Researcher: The target is bacterial small ribosomal subunit protein bS20, and the site is a mostly helical stretch of its surface. The binder is a nanobody.

Target sequence: MPHIPVHPSAEKRHRQSEKRYAHNHAIKSRAHTAVKQALEAIGGTDRAAAELAMREAEKVLSKAASKGTIPRNTVSRRISRIAIRFHKAHGAAEA

Starting nanobody: QVQLVESGGGLVQPGGSLRLSCAASGFTFSDYTMGWFRQDPGKEREFVAALNSEFDVIAYADSVKGRFTISRDNAKNTLYLQMNNPKPEDTAVYYCARDKDGYGLTNIASYAYWGQGTQVTVSS

How should I read the comparisons?

Modeller: Every structure and binding effect here is a computed prediction, with no measurement behind it. Each mutant is compared with the parent, the best design so far. All mutations are in the nanobody, and numbering runs sequentially along each chain, not by an antibody scheme.

Researcher: What does Leu105 to Arg do in CDR3?

Modeller: The starting design has no reliable placement on the target, so Leu105 has no known partners. The mutant scores below the parent and is dropped. Its placement is also uncertain, so contacts cannot explain the loss.

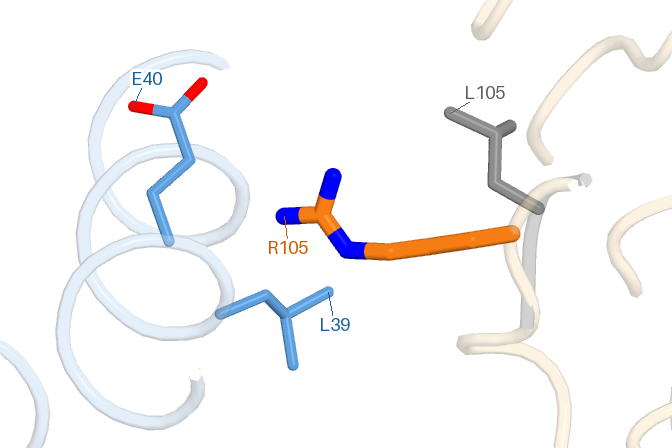
Leu105 to Arg near target Leu39 and Glu40, with the parent overlaid on the mutant's pose, the old side chain gray, the new one orange and target residues blue. Only one of the repeated predictions is pictured each time, with dashes for its possible hydrogen bonds; the description keeps to bonds found in a majority of the models.

Researcher: And Leu105 to Arg together with Tyr103 to Glu?

Modeller: Neither CDR3 residue has assignable contacts in the parent. The pair gives a predicted loss and is discarded. There is still no dependable arrangement from which to draw a reason.

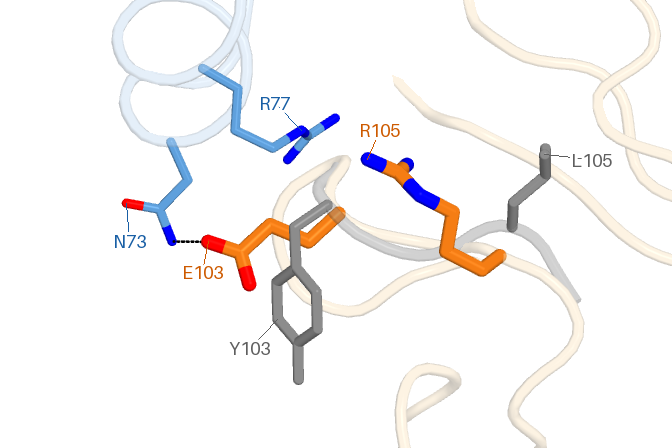
Tyr103 to Glu and Leu105 to Arg, with target Asn73 and Arg77 and the parent overlaid on the mutant's pose.

Researcher: What about Phe55 to Trp in CDR2?

Modeller: Phe55's partners are likewise unknown here. Tryptophan is predicted to diminish binding, so phenylalanine stays. The larger ring may fit less well, though the complex is too uncertain to show that.

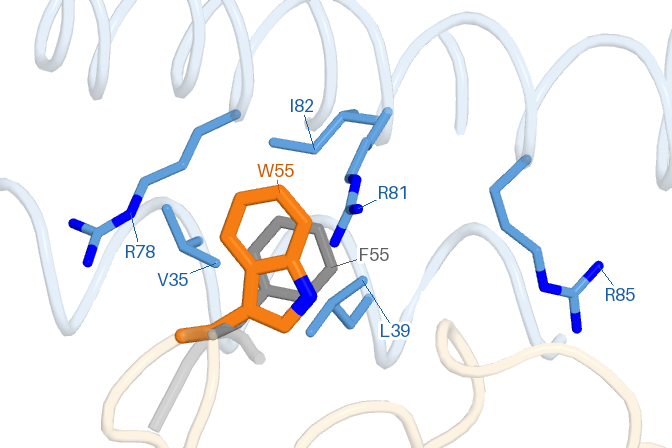
Phe55 to Trp, with target Val35, Leu39, Arg78, Arg81, Ile82 and Arg85.

Researcher: Suppose CDR3 takes Gly102 to Leu and Ile108 to Leu.

Modeller: Again, the old residues have no defined contacts. This mutant scores above the parent and replaces it, and the nanobody now takes a definite position. Leu102's backbone hydrogen-bonds to target Arg85, while Leu108 makes no consistent contact. Replacing a flexible glycine may steady the loop, but the two mutations' effects cannot be separated.

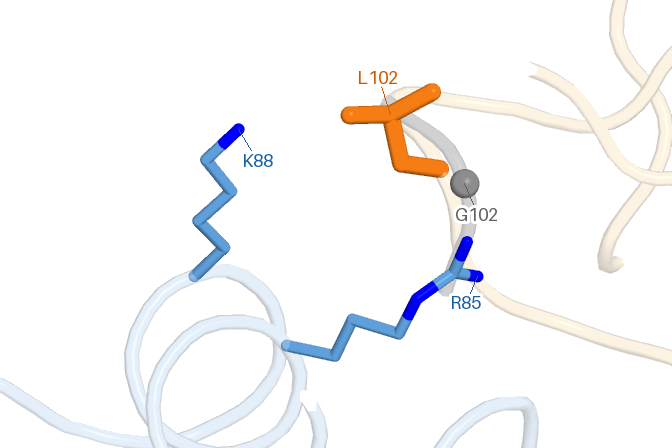
Gly102 to Leu, with target Arg85 and Lys88.

Researcher: How does Gly104 to Leu fare in the same loop?

Modeller: Gly104 only grazes target Leu39. The result is a predicted loss, so the parent stands. The mutant has no clear placement, perhaps because this version of the loop needs glycine's small size or flexibility.

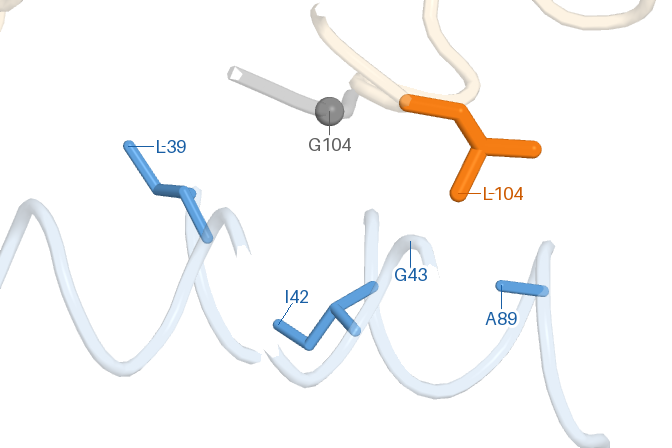
Gly104 to Leu, with target Leu39, Ile42, Gly43 and Ala89.

Researcher: What happens with Phe55 to Asn plus Leu102 to Asp?

Modeller: Phe55 rests against target Val35, Leu39, Arg78, Arg81, Ile82 and Arg85, and Leu102 has its backbone bond to Arg85. The mutant scores far below the parent and is dropped. No trustworthy arrangement remains. The target's aliphatic residues and arginine stems form a greasy patch that small, polar asparagine probably covers poorly, although Asp102 may also contribute.

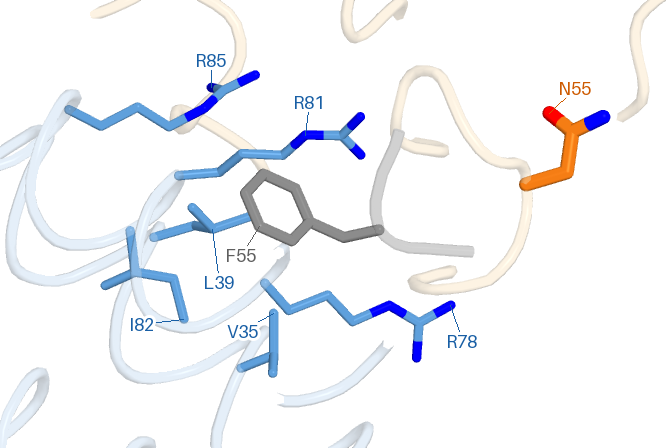
Phe55 to Asn overlaid on the parent's pose, with target Val35, Leu39, Arg78, Arg81, Ile82 and Arg85.

Researcher: Take Phe55 to Asp, Leu102 to Glu, Tyr103 to Asp and Asn107 to Tyr together.

Modeller: Phe55 and Leu102 have the contacts just described. Tyr103 lies against target Ile42, Gly43, Arg85 and Ala89, and Asn107 hydrogen-bonds to the backbone of target Glu40. The predicted loss is large, and none is kept. The complex becomes uncertain. Acids might seem suited to an arginine-rich site, but burying them in place of aromatic rings is probably costly. No single mutation can be blamed.

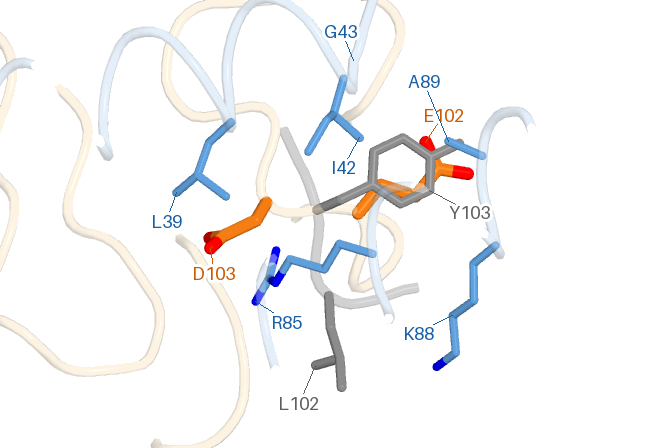
Tyr103 to Asp and Leu102 to Glu overlaid on the parent's pose, with target Leu39, Ile42, Gly43, Arg85, Lys88 and Ala89.

Researcher: And Leu105 to Phe?

Modeller: Leu105 leans on target Lys36. The mutant scores about level with the parent, which is retained. Phe105 reaches target Lys36, Leu39 and Glu40, and binder Val57 picks up target His32. However, binder Thr106 and Asn107 lose their contacts with Glu40, so the gains and losses may cancel.

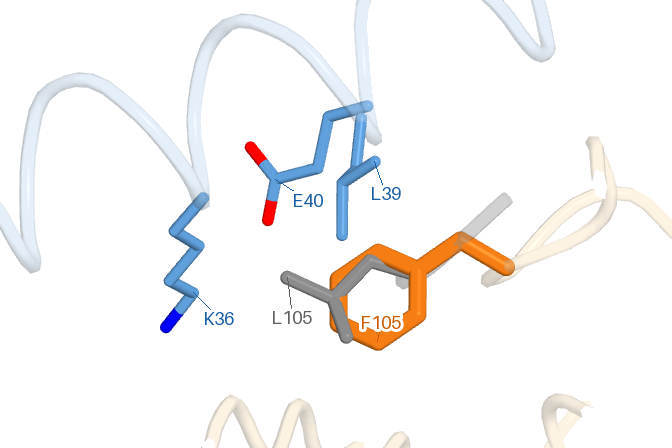
Leu105 to Phe, with target Lys36, Leu39 and Glu40.

Researcher: What does Asp56 to Trp do in CDR2?

Modeller: Asp56 forms a salt bridge with target Arg78. The mutation is predicted to diminish binding and is set aside. The mutant cannot be placed reliably. Losing the bridge may matter, or a bulky ring may simply fit badly here.

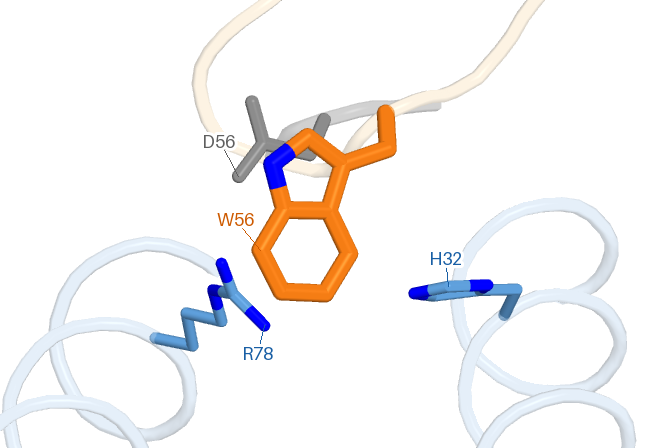
Asp56 to Trp, with target His32 and Arg78.

Researcher: What about Asn52 to Asp, also in CDR2?

Modeller: Asn52 just brushes target Arg85. This is a predicted gain, and the mutant becomes the parent. Asp52 forms a salt bridge with Arg85 and contacts target Leu39. Adding a complementary charge with almost no change in shape is the likely benefit. Elsewhere, binder Val57 meets Leu39, and binder Ile58 makes a backbone hydrogen bond to target Lys36. Binder Asp56 gives up its bridge, and Thr106 and Asn107 their contacts with target Glu40, so those appear dispensable here.

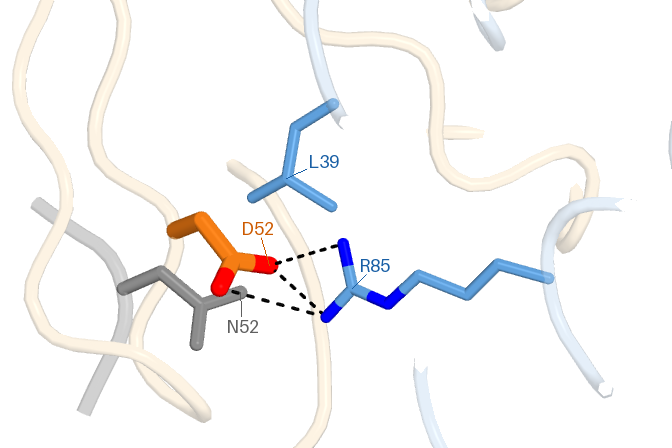
Asn52 to Asp, with target Leu39 and Arg85.

Researcher: How does Tyr103 to Lys compare?

Modeller: In this parent, Tyr103 sits against target Arg85. The lysine mutant scores above it and is carried forward. Lys103 lies along target Lys88 and Ala89. Charge attraction is an unlikely reason beside these basic residues. Its flexible carbon chain may fit better, but the contacts do not settle that.

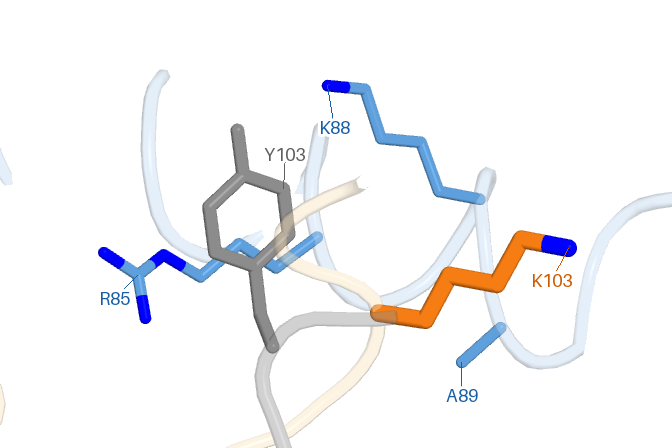
Tyr103 to Lys, with target Arg85, Lys88 and Ala89.

Researcher: Consider Phe29 to Val, Ile58 to His, Gly104 to Leu and Leu105 to Val.

Modeller: Phe29, in CDR1, has no lasting target contact, and Ile58's backbone bonds to target Lys36. Gly104 skims target Leu39, Ile42 and Gly43, while Leu105 rests on Leu39. Together the mutations are predicted to boost binding, and all four enter the parent.

Val29 still lacks a steady partner, His58 keeps the backbone bond and Val105 stays on Leu39. Leu104 now covers target Arg85 and Ala89. Binder Lys103 leaves target Lys88 and Ala89 to lie against Arg85 and bond to it through its own backbone, while binder Thr106 bonds to the backbone of target Glu40. Gly104 to Leu alone gives a predicted loss in the earlier parent, so its effect may depend on its neighbours, such as the smaller Val105. The credit belongs to the set.

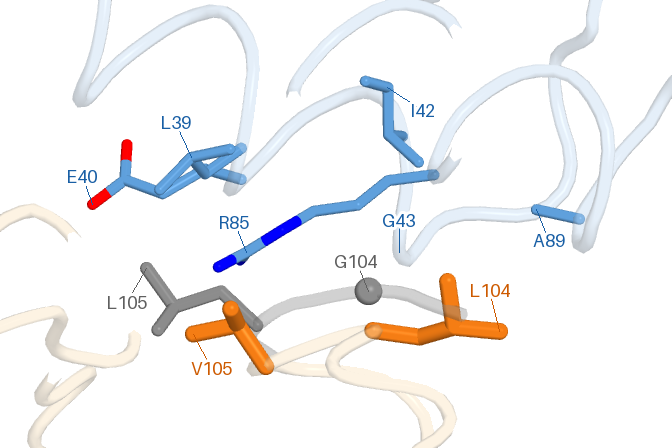
Gly104 to Leu and Leu105 to Val, with target Leu39, Glu40, Ile42, Gly43, Arg85 and Ala89.

Researcher: What follows from Asp52 to Leu with Phe55 to Asn?

Modeller: Asp52 touches target Leu39 and pairs with Arg85, and Phe55 occupies the patch around target Val35 and Ile82. A large predicted loss follows, leaving the parent unchanged. The nanobody has no settled position, plausibly because a salt bridge and a broad nonpolar contact disappear at once.

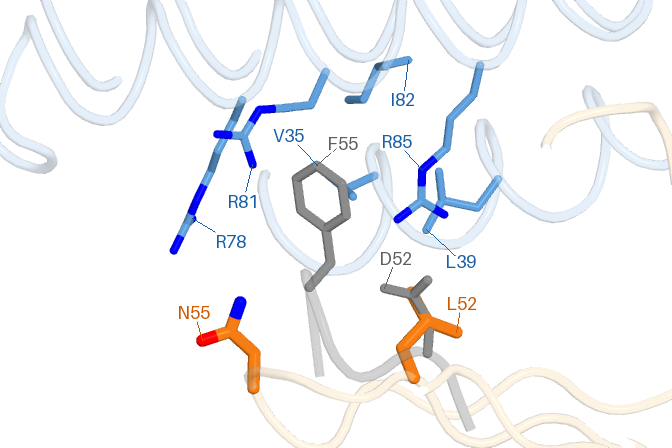
Phe55 to Asn and Asp52 to Leu overlaid on the parent's pose, with target Val35, Leu39, Arg78, Arg81, Ile82 and Arg85.

Researcher: And Asp56 to Lys with Asn107 to Arg?

Modeller: Asp56 now has only a glancing contact with target His32. Asn107 touches target Gly43 and hydrogen-bonds to its backbone. The pair brings a predicted gain and is kept. Lys56 remains marginal, whereas Arg107 bonds to the backbones of target Gly43, Gly44 and Ala89 and rests against Gly43 and Ala89. Binder His58 loses its bond to target Lys36. Arginine's reach and multiple hydrogen-bond donors probably suit the carbonyls exposed near helix ends, though Lys56 may share the credit.

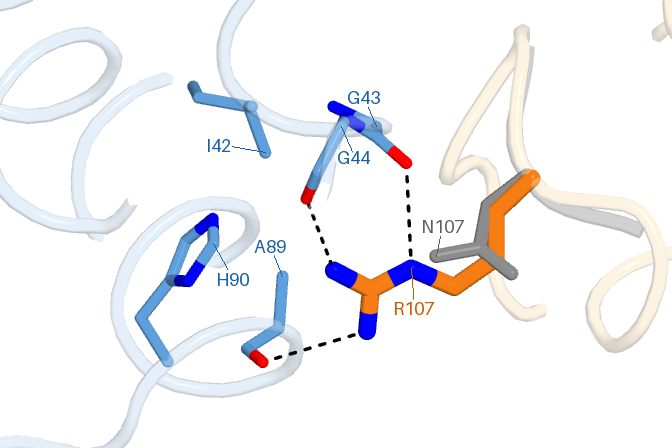
Asn107 to Arg, with target Ile42, Gly43, Gly44, Ala89 and His90.

Researcher: What about Glu54 to Asp and Phe55 to Asp in CDR2?

Modeller: Glu54 lies along target Arg81 and forms salt bridges with it and Arg85, next to Phe55 on its patch. This mutant falls far below the parent and is dropped. Its placement is unresolved. The shorter Asp54 may not reach both arginines, and Asp55 would put a charge on nonpolar surface.

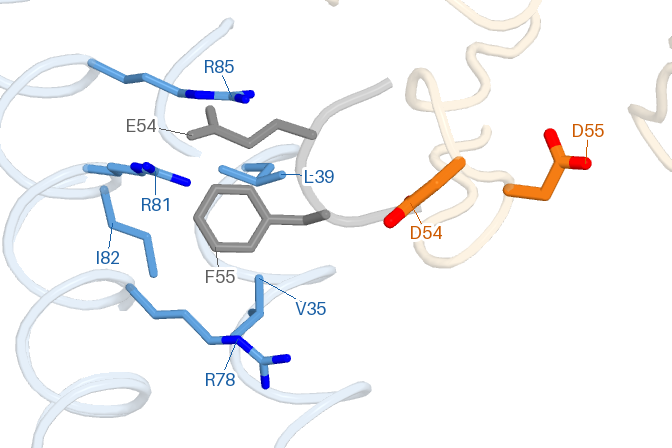
Phe55 to Asp and Glu54 to Asp overlaid on the parent's pose, with target Val35, Leu39, Arg78, Arg81, Ile82 and Arg85.

Researcher: How do Asp52 to Ser, Glu54 to Gln, Leu102 to Phe and Leu104 to Lys fare together?

Modeller: Both acids pair with target Arg85, and Glu54 also with Arg81. Leu102 grazes target Lys88, and Leu104 covers Arg85 and Ala89. The combination is predicted to diminish binding sharply, so the parent stays. No dependable complex emerges. Neutralizing both acids is a plausible cause, but the CDR3 mutations could matter too.

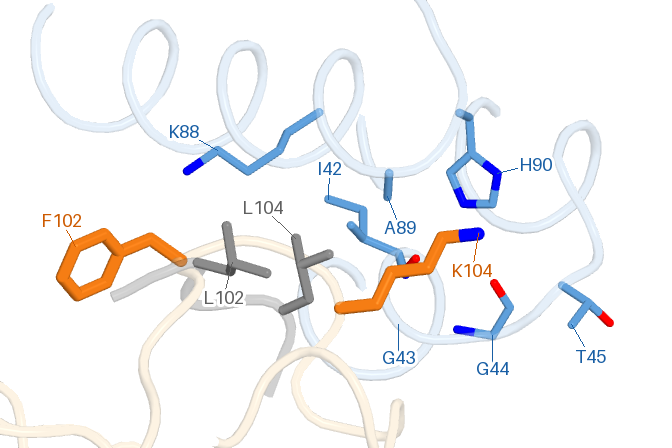
Leu104 to Lys and Leu102 to Phe overlaid on the parent's pose, with target residues including Ile42, Gly43, Lys88 and Ala89.

Researcher: What does Asp52 to Glu with Leu104 to Tyr give?

Modeller: Asp52 contacts target Leu39 and bridges to Arg85, while Leu104 sits on target Arg85 and Ala89. The mutant scores far below the parent and is not kept. It has no clear position despite preserving the charge. Both new side chains are larger, so crowding at either place could be responsible.

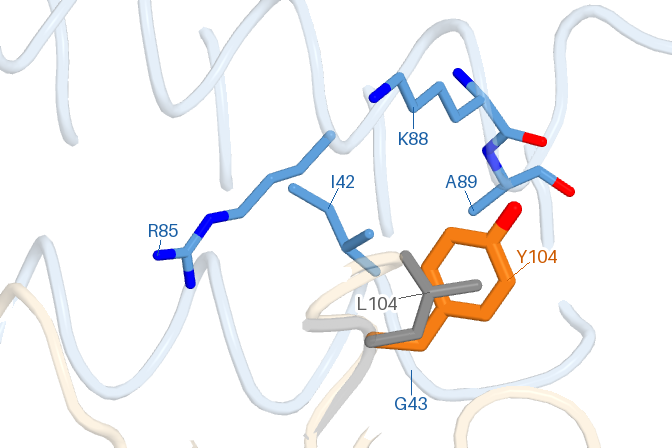
Leu104 to Tyr, with target Ile42, Gly43, Arg85, Lys88 and Ala89.

Researcher: And Glu54 to Gln, Lys56 to Ser, Val57 to Glu and Ala59 to Asn, all in CDR2?

Modeller: Glu54 bridges target Arg81 and Arg85, and Lys56 brushes target His32. Val57 lies on target Lys36 and Leu39, and Ala59 on target Glu40. The predicted loss is large, and the parent stands. The mutant's contacts cannot be assigned. Glutamine cannot keep the salt bridges, and Glu57 would bring charge against Leu39, so either may contribute.

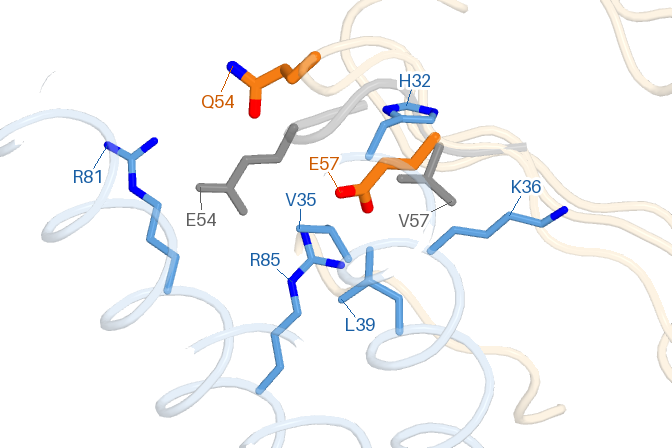
Glu54 to Gln and Val57 to Glu overlaid on the parent's pose, with target His32, Val35, Lys36, Leu39, Arg81 and Arg85.

Researcher: Which design is best overall?

Modeller: The parent that results from Asp56 to Lys and Asn107 to Arg. It also carries Val29, Asp52, His58, Leu102, Lys103, Leu104, Val105 and Leu108. It scores far above the start, and its interface is predicted with confidence.

Its sequence: QVQLVESGGGLVQPGGSLRLSCAASGFTVSDYTMGWFRQDPGKEREFVAALDSEFKVHAYADSVKGRFTISRDNAKNTLYLQMNNPKPEDTAVYYCARDKDLKLVTRLASYAYWGQGTQVTVSS

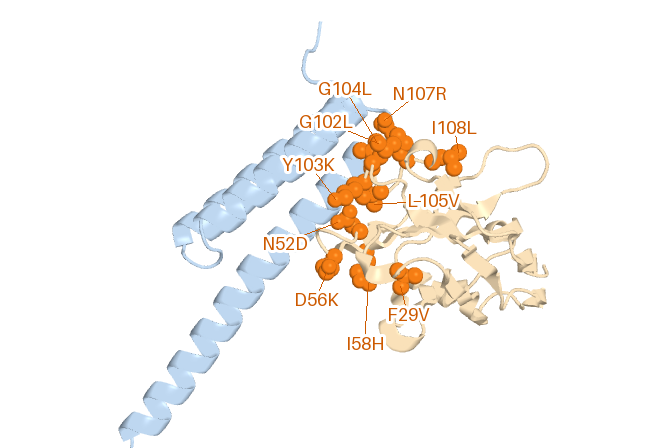
The whole final complex, with the target pale blue, the binder pale orange and side chains that differ from the start as orange spheres.

Researcher: So what does this target want from a binder?

Modeller: In CDR2, the predictions favor Phe55 on the patch formed by target Val35, Leu39, Ile82 and the nearby arginine stems. Beside it they favor Asp52 and Glu54, both paired with target Arg85 and the latter also with Arg81. The binder's small Val57 and Ala59 cover target Lys36, Leu39 and Glu40, while its framework holds Glu40 through the Tyr60 backbone and a Lys65 salt bridge.

In CDR3, they favor the combination of Lys103 and Leu104 against target Arg85, a nonpolar Val105 on target Leu39, and the hydrogen-bond donors Thr106 and Arg107 reaching the target's backbone.

They disfavor tryptophan at binder positions 55 and 56, and arginine at 105. Judging from combined mutations, they also disfavor small polar residues at 55, acids at 102 or 103, and neutralizing or resizing the acids at 52 and 54. On this basic surface, negative charge is predicted to help where it reaches an arginine and leaves the nonpolar contacts intact.